Side-chain swaps in a minibinder against a DUF4242 domain-containing protein

The target was a DUF4242 domain-containing protein from Rhodobacterales.

Target sequence: MKHWLAIHTYSNNETKREWQSPPESGPSTDEEFIRIGTFKNAKCLQQWMGTEDFFFCHWKAETEDDIYQALKELGSDMTLQTVVYESHRFVSAYKLTGEEIAYPPFKPLSE

Starting minibinder: SFDKKVKEVLEELEKRLKAKPTVLLKTEDKGVYIFYASNGDTAVVLVDKRLGKIVVNINGESEVLEVSDNQ

Structure prediction before any mutation:
């Protein structure tokens, strides 16, 4: 499984308000949020949401399309637009495994 | 071409907003650009060349541009 940074923007101001406001029904705790973001081929591991017109999620999945399918199953593809970017190293103080850290393939600066 | 369309979109936003983008991420097939205009206007541009898709969000309203060979 690979790690991915997902960058989202909102479809409109109504969907931004919905994402940034507590729903009448839906996840109210981090445990519930993570549970509903868990799918057969993709899992949302973290979310970083601020006040801007974009926010970030961290996904674990094999392919980009596994993430897009998860977003579709969640219904989020109707309220968000998304691009995903592969991240080769994951290190977190919240999950220490003792495993050696990964290194991305080297690419020289722009040519 | 797709790359030309992306360039055209970014240049048009630079003119409209009188602002240069902050490039959050740019690879050969992905792009994320953020505009903050001095008048408070904002824009977010998402680019995915594999999907042929450009998303332009201006002041919270998104338009999806799907680019084909006929463009």
């Amino acid at each position: 499984m690979k790690h991915w940074l997902a960058i989202h923007t909102y479809s409109n101001n109504e969907t931004k308000r919905e994402w940034q406001s507590p729903p009448e029904s839906g996840p109210s705790t981090d445990e519930e949020f993570i549970r509903i973001g868990t799918f057969k081929n993709a899992k949302c591991l973290q979310q970083w949401m601020g006040t801007e017109d974009f926010f970030f999620c961290h996904w674990k999945a094999e392919t980009e399309d596994d993430i897009y399918q998860a977003l579709k199953e969640l219904g989020s593809d109707m309220t968000l637009q998304t691009v995903v970017y592969e991240s080769h190293r994951f290190v977190s103080a919240y999950k220490l495994t003792g495993e050696e850290i990964a290194y991305p393939p080297f690419k020289p600066l722009s040519e | 071409s797709f790359d030309k369309k992306v360039k055209e979109v970014l240049e048009e936003l630079e003119k409209r907003l009188k602002a240069k983008p902050t490039v959050l991420l740019k690879t050969e097939d992905k792009g994320v650009y953020i505009f903050y205009a001095s008048n408070g206007d904002t824009a977010v541009v998402l680019v995915d060349k594999r999907l042929g898709k450009i998303v332009v969000n201006i002041n919270g309203e998104s338009e999806v541009l799907e680019v084909s060979d006929n463009q």

All structures and outcomes were computed rather than measured, so every effect on binding is a prediction.

The first variant, Leu46→Gln in the binder's third strand, ranked worse than the starting design. Leucine had rested against the target's Thr9, Gln81 and Thr82, whereas glutamine gave no reliable binding arrangement. A polar amide was probably a poor substitute for a hydrocarbon against this part of the target's sheet.

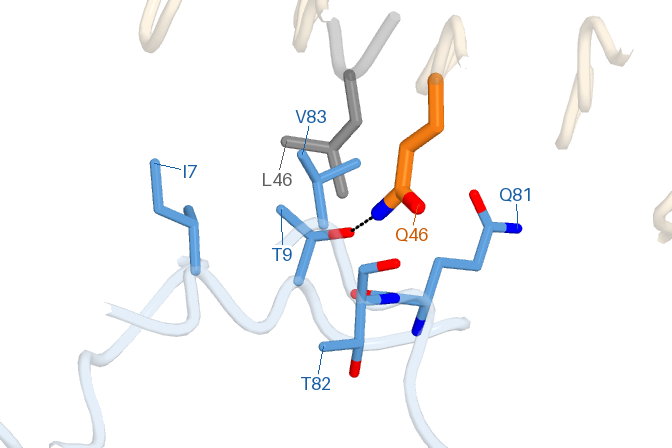
Leu46→Gln near target Ile7, Thr9, Gln81, Thr82 and Val83, with the old side chain gray, the new one orange and the target's residues blue. Each close-up shows one of several predicted models, with close polar atoms joined by dashes; a bond that most other predictions lack is treated as absent in the text.

Lys30→Glu, in the second strand, came out far behind in the prediction. Lysine had formed a salt bridge with target Glu64 and lain against Val83. With glutamate, the binder could not be placed with confidence, plausibly because attraction to Glu64 had turned into repulsion.

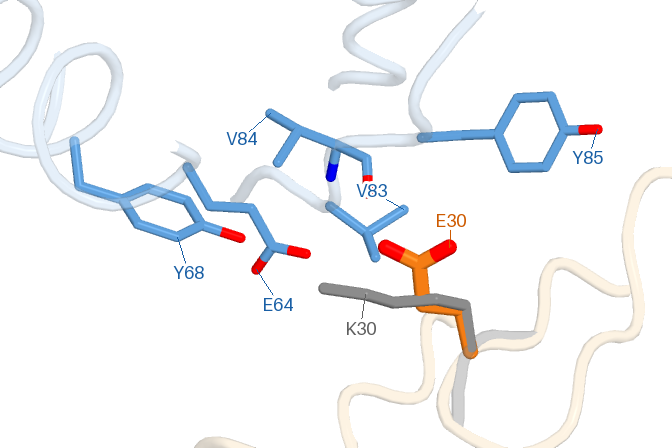
Lys30→Glu, overlaid on the earlier design's pose, with target Glu64, Tyr68, Val83, Val84 and Tyr85.

With Asp3→Leu, in the binder's first helix, the variant ranked better and became the working design. Neither residue made lasting contact with the target, so the interface did not explain the gain.

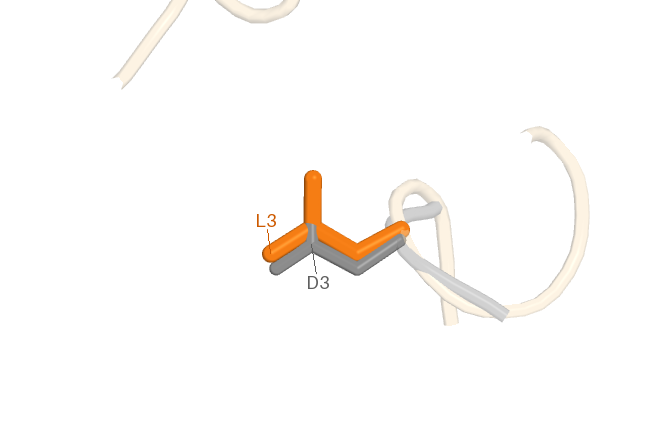
Asp3→Leu, with no target residue close enough to draw.

Next, Val32→Ala in the second strand came out far ahead and was carried forward. Alanine touched target Ile7 as valine had, and the binder's Leu25 now reached Ile7 too. The smaller side chain may have let the two surfaces settle closer together.

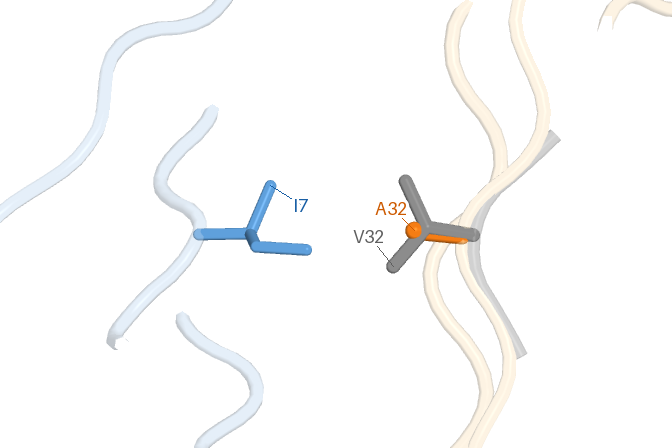
Val32→Ala beside target Ile7.

One variant combined Tyr36→Phe in the second strand, Asp48→Ser in the third and Arg50→Lys in the following loop, and it ranked far worse. Phenylalanine still touched target Glu52 but lacked the hydroxyl that had hydrogen-bonded to it. Serine gave up aspartate's hydrogen bond to Tyr68 and only grazed Val83. Lysine kept arginine's salt bridge to Asp65 but merely leaned on Glu64, its other former partner. Contacts shifted elsewhere too, and no single swap could be blamed.

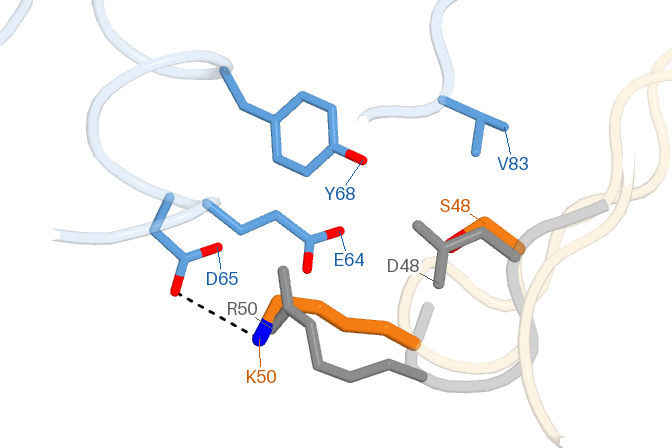
Arg50→Lys and Asp48→Ser with target Glu64, Asp65, Tyr68 and Val83.

Leu25→His, in the first strand, fell far behind the working design. Leucine had spanned target Ile7 and Tyr85, while histidine touched only Tyr85. Its flat, polar ring seemed less suited to covering this hydrophobic patch.

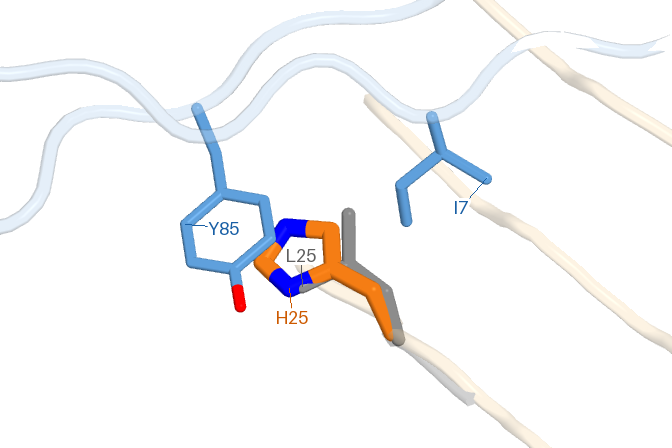
Leu25→His with target Ile7 and Tyr85.

Returning to the second strand, Ala32→Leu ranked far worse. Where alanine had sat against target Ile7, leucine left no dependable model of the complex. Together with the valine result, this suggested a space with room for little more than a methyl group.

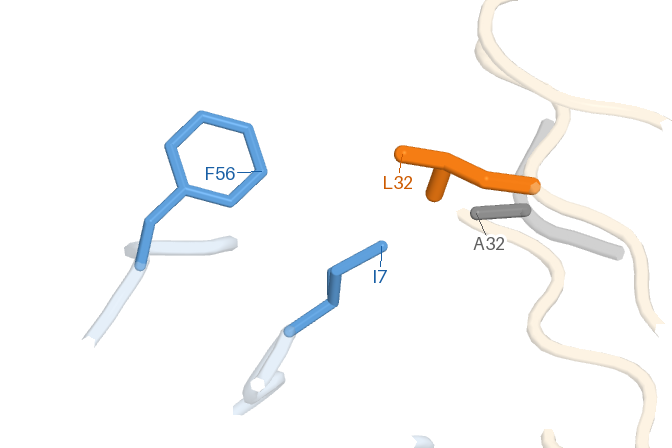
Ala32→Leu near target Ile7 and Phe56.

The loop swap Leu51→Arg left the ranking about level and was not kept. Arginine lay against target Tyr68 as leucine had and added a hydrogen bond to it, while the binder's Leu46 lost touch with Gln81. An extra hydrogen bond did not guarantee a gain.

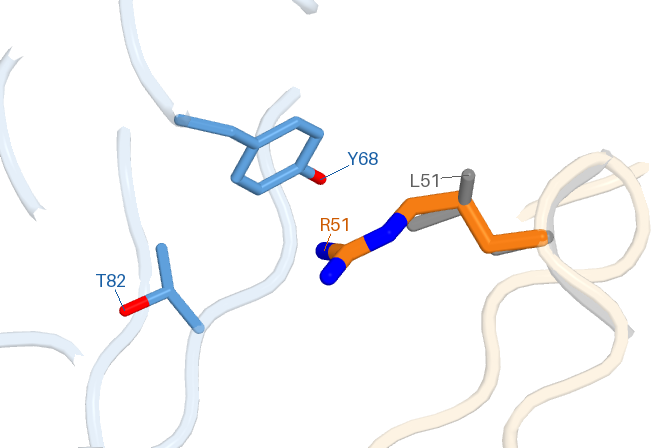
Leu51→Arg with target Tyr68 and Thr82.

In the fifth strand, Glu61→Lys came out far behind. Glutamate had nestled against target Asn12, whereas lysine only brushed Ser11 and Asn12, although the binder's Gly60 gained a backbone hydrogen bond to Asn12. Looser side-chain contact or the reversed charge may have mattered, but no salt bridge was broken, and the size of the drop was hard to explain.

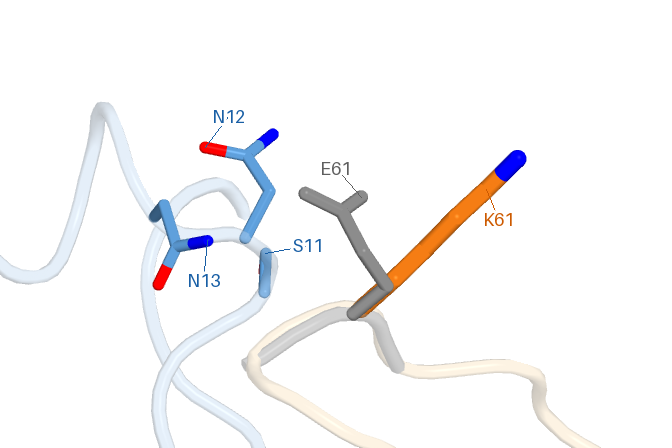
Glu61→Lys beside target Ser11, Asn12 and Asn13.

Asp48→Val ranked far worse. The third-strand aspartate had hydrogen-bonded to target Tyr68 while sitting close to the like charge of Glu64. Valine removed that charge but could not make the bond, and no convincing complex emerged. The bond may have been worth more than the repulsion cost.

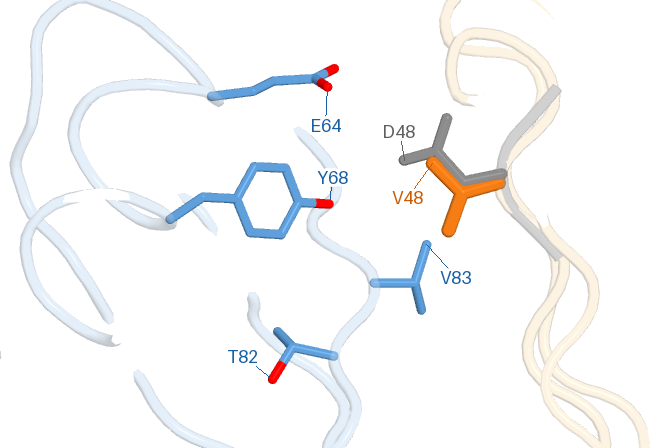
Asp48→Val, overlaid on the earlier design's pose, with target Glu64, Tyr68, Thr82 and Val83.

At the same position, Asp48→Glu also finished far behind. Glutamate kept the negative charge near target Glu64 but missed Tyr68, and the binder's Asn57 lost a hydrogen bond to Thr9. Serine, valine and glutamate had each given up the Tyr68 bond, suggesting that it required both aspartate's chemistry and its length.

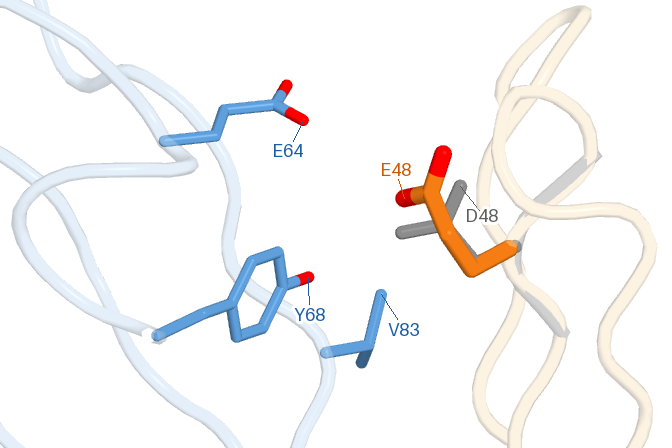
Asp48→Glu with target Glu64, Tyr68 and Val83.

The fourth-strand swap Asn57→Thr ranked far worse. In the working design, asparagine had hydrogen-bonded to target Thr9 and the backbone of Tyr10, and the shorter threonine scarcely reached either. The binder gained bonds to the backbone at Ser11 and Asn12 but lost contacts with Asp53, Val83 and Gln81. The amide had probably helped hold the wider interface in position.

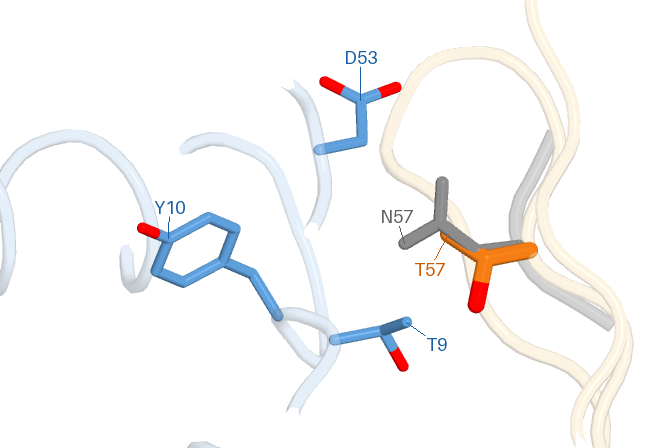
Asn57→Thr with target Thr9, Tyr10 and Asp53.

Leu24→Ile and Leu25→Phe in the first strand, together with Asn59→Arg in a loop, came out far behind. Residue 24 moved from target Phe54 to Phe56, and phenylalanine added Val83 to leucine's contacts with Ile7 and Tyr85. Arginine barely met Asn13, losing the backbone hydrogen bond that residue 59 had made, and the binder's Tyr36 lost its bond to Glu52. Broader hydrophobic contact did not rescue this combination, and the individual effects could not be separated.

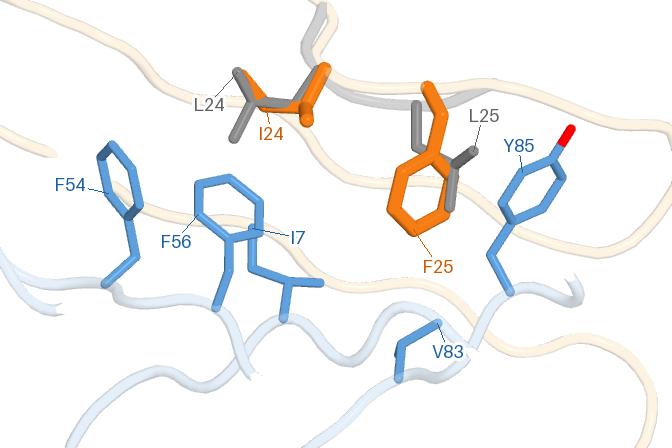
Leu25→Phe and Leu24→Ile with target Ile7, Phe54, Phe56, Val83 and Tyr85.

The variant carrying Lys7→Arg in the first helix, Ile34→Val in the second strand and Thr42→Lys in the third ranked better, and all three swaps entered the working design. The binder's residue 7 had no steady target contact in either form, and valine touched target Phe54 as isoleucine had. Lysine replaced threonine's hydrogen bond to Asp53 with a salt bridge and close packing, despite the nearby positive charge of target Lys16. That bridge was a plausible contributor, but it was never tested alone.

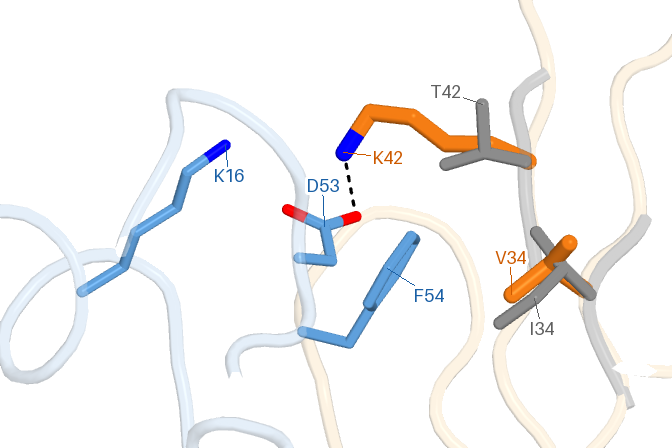
Thr42→Lys and Ile34→Val with target Lys16, Asp53 and Phe54.

Tyr36→Arg ranked about the same and was set aside. Tyrosine's hydrogen bond to target Glu52 became a salt bridge, and the binder's Leu24 picked up Phe56. Either side chain seemed an adequate partner for the acid.

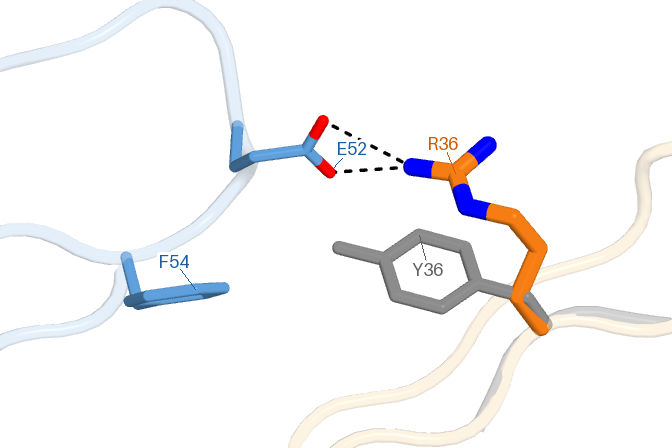
Tyr36→Arg with target Glu52 and Phe54.

With Ser62→Tyr in the fifth strand, the design dropped far behind. Serine had hydrogen-bonded to the backbone of target Tyr10 and paired backbone to backbone with Ser11. Tyrosine still touched Ser11 and bonded to Gln81, but both earlier bonds vanished, as did contacts from binder residues 59 to 61 with Asn12 and Asn13. The bulky ring probably pried the paired backbones apart.

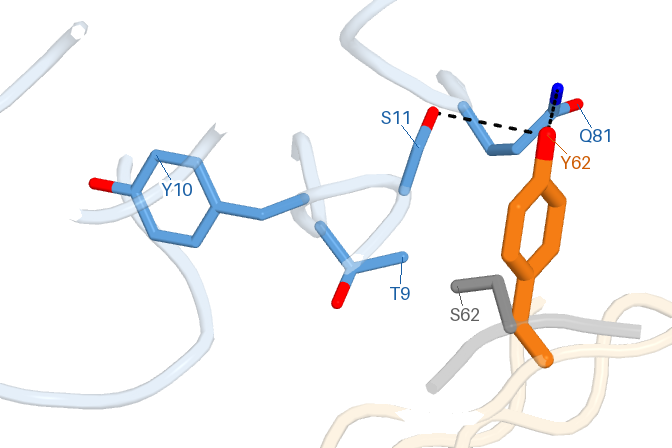
Ser62→Tyr with target Thr9, Tyr10, Ser11 and Gln81.

Leu24→Ile, this time alone, made no real difference to the ranking and was not adopted. Isoleucine kept leucine's contact with target Phe54 and added Phe56. This hinted that the earlier combination had suffered from its other swaps, though the working design had since changed.

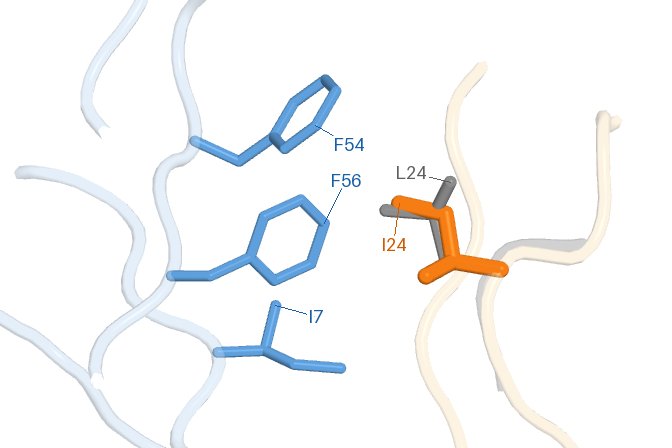
Leu24→Ile with target Ile7, Phe54 and Phe56.

Asn59→Ser ranked worse. The loop's backbone hydrogen bond to target Asn13 gave way to a glancing contact, and the binder's Glu61 slipped off Asn12. Arginine had lost the same bond, so asparagine may have favored the turn shape that presented the backbone to the target.

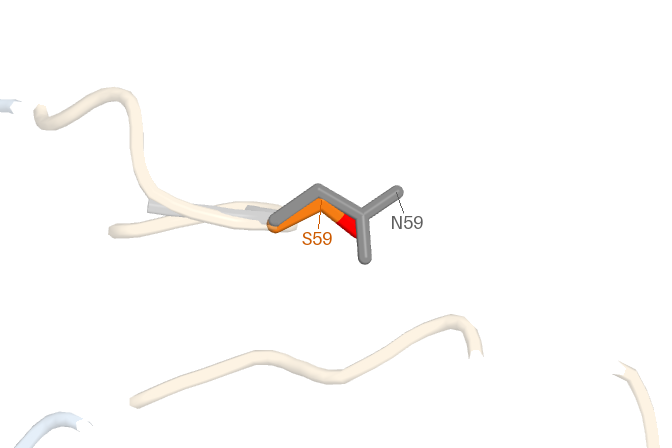
Asn59→Ser, with no target residue near enough to be shown.

The best design overall therefore carried Asp3→Leu, Lys7→Arg, Val32→Ala, Ile34→Val and Thr42→Lys. It ranked far better than the start, and its interface was predicted with confidence.

Final minibinder: SFLKKVREVLEELEKRLKAKPTVLLKTEDKGAYVFYASNGDKAVVLVDKRLGKIVVNINGESEVLEVSDNQ

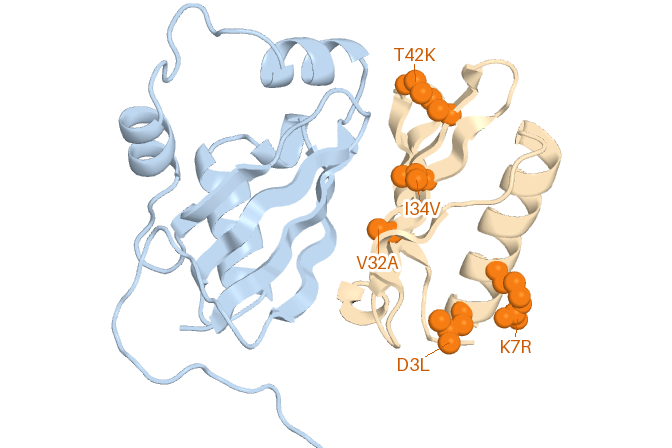
The whole final complex, with the target pale blue, the binder pale orange and the side chains that differ from the start as orange spheres.

Against the target's sheet, the predictions favored closely fitted hydrophobic side chains: a small alanine at binder position 32 facing target Ile7, leucine at 25 spanning Ile7 and Tyr85, and leucine at 46 over Thr9 and residues 81 to 83. Extra bulk at 32 and polar replacements at 25 or 46 fared poorly.

Along the target's stretch from Thr9 to Asn13, they favored binder Asn57, Asn59 and a compact Ser62 for hydrogen bonding, with Glu61 resting on Asn12. The target's acids were matched by binder Lys30 at Glu64, Arg50 at Glu64 and Asp65, and Lys42 at Asp53, though only Lys30 was tested alone. Binder Asp48 was preferred for its bond to Tyr68, even beside a like charge.

Binder positions 24, 36 and 51 each tolerated an alternative without gain. The changes the predictions discouraged were reversing the charge at 30 or 61, crowding the close-fitting sites, and giving up the hydrogen bonds to Tyr68 and the target's backbone.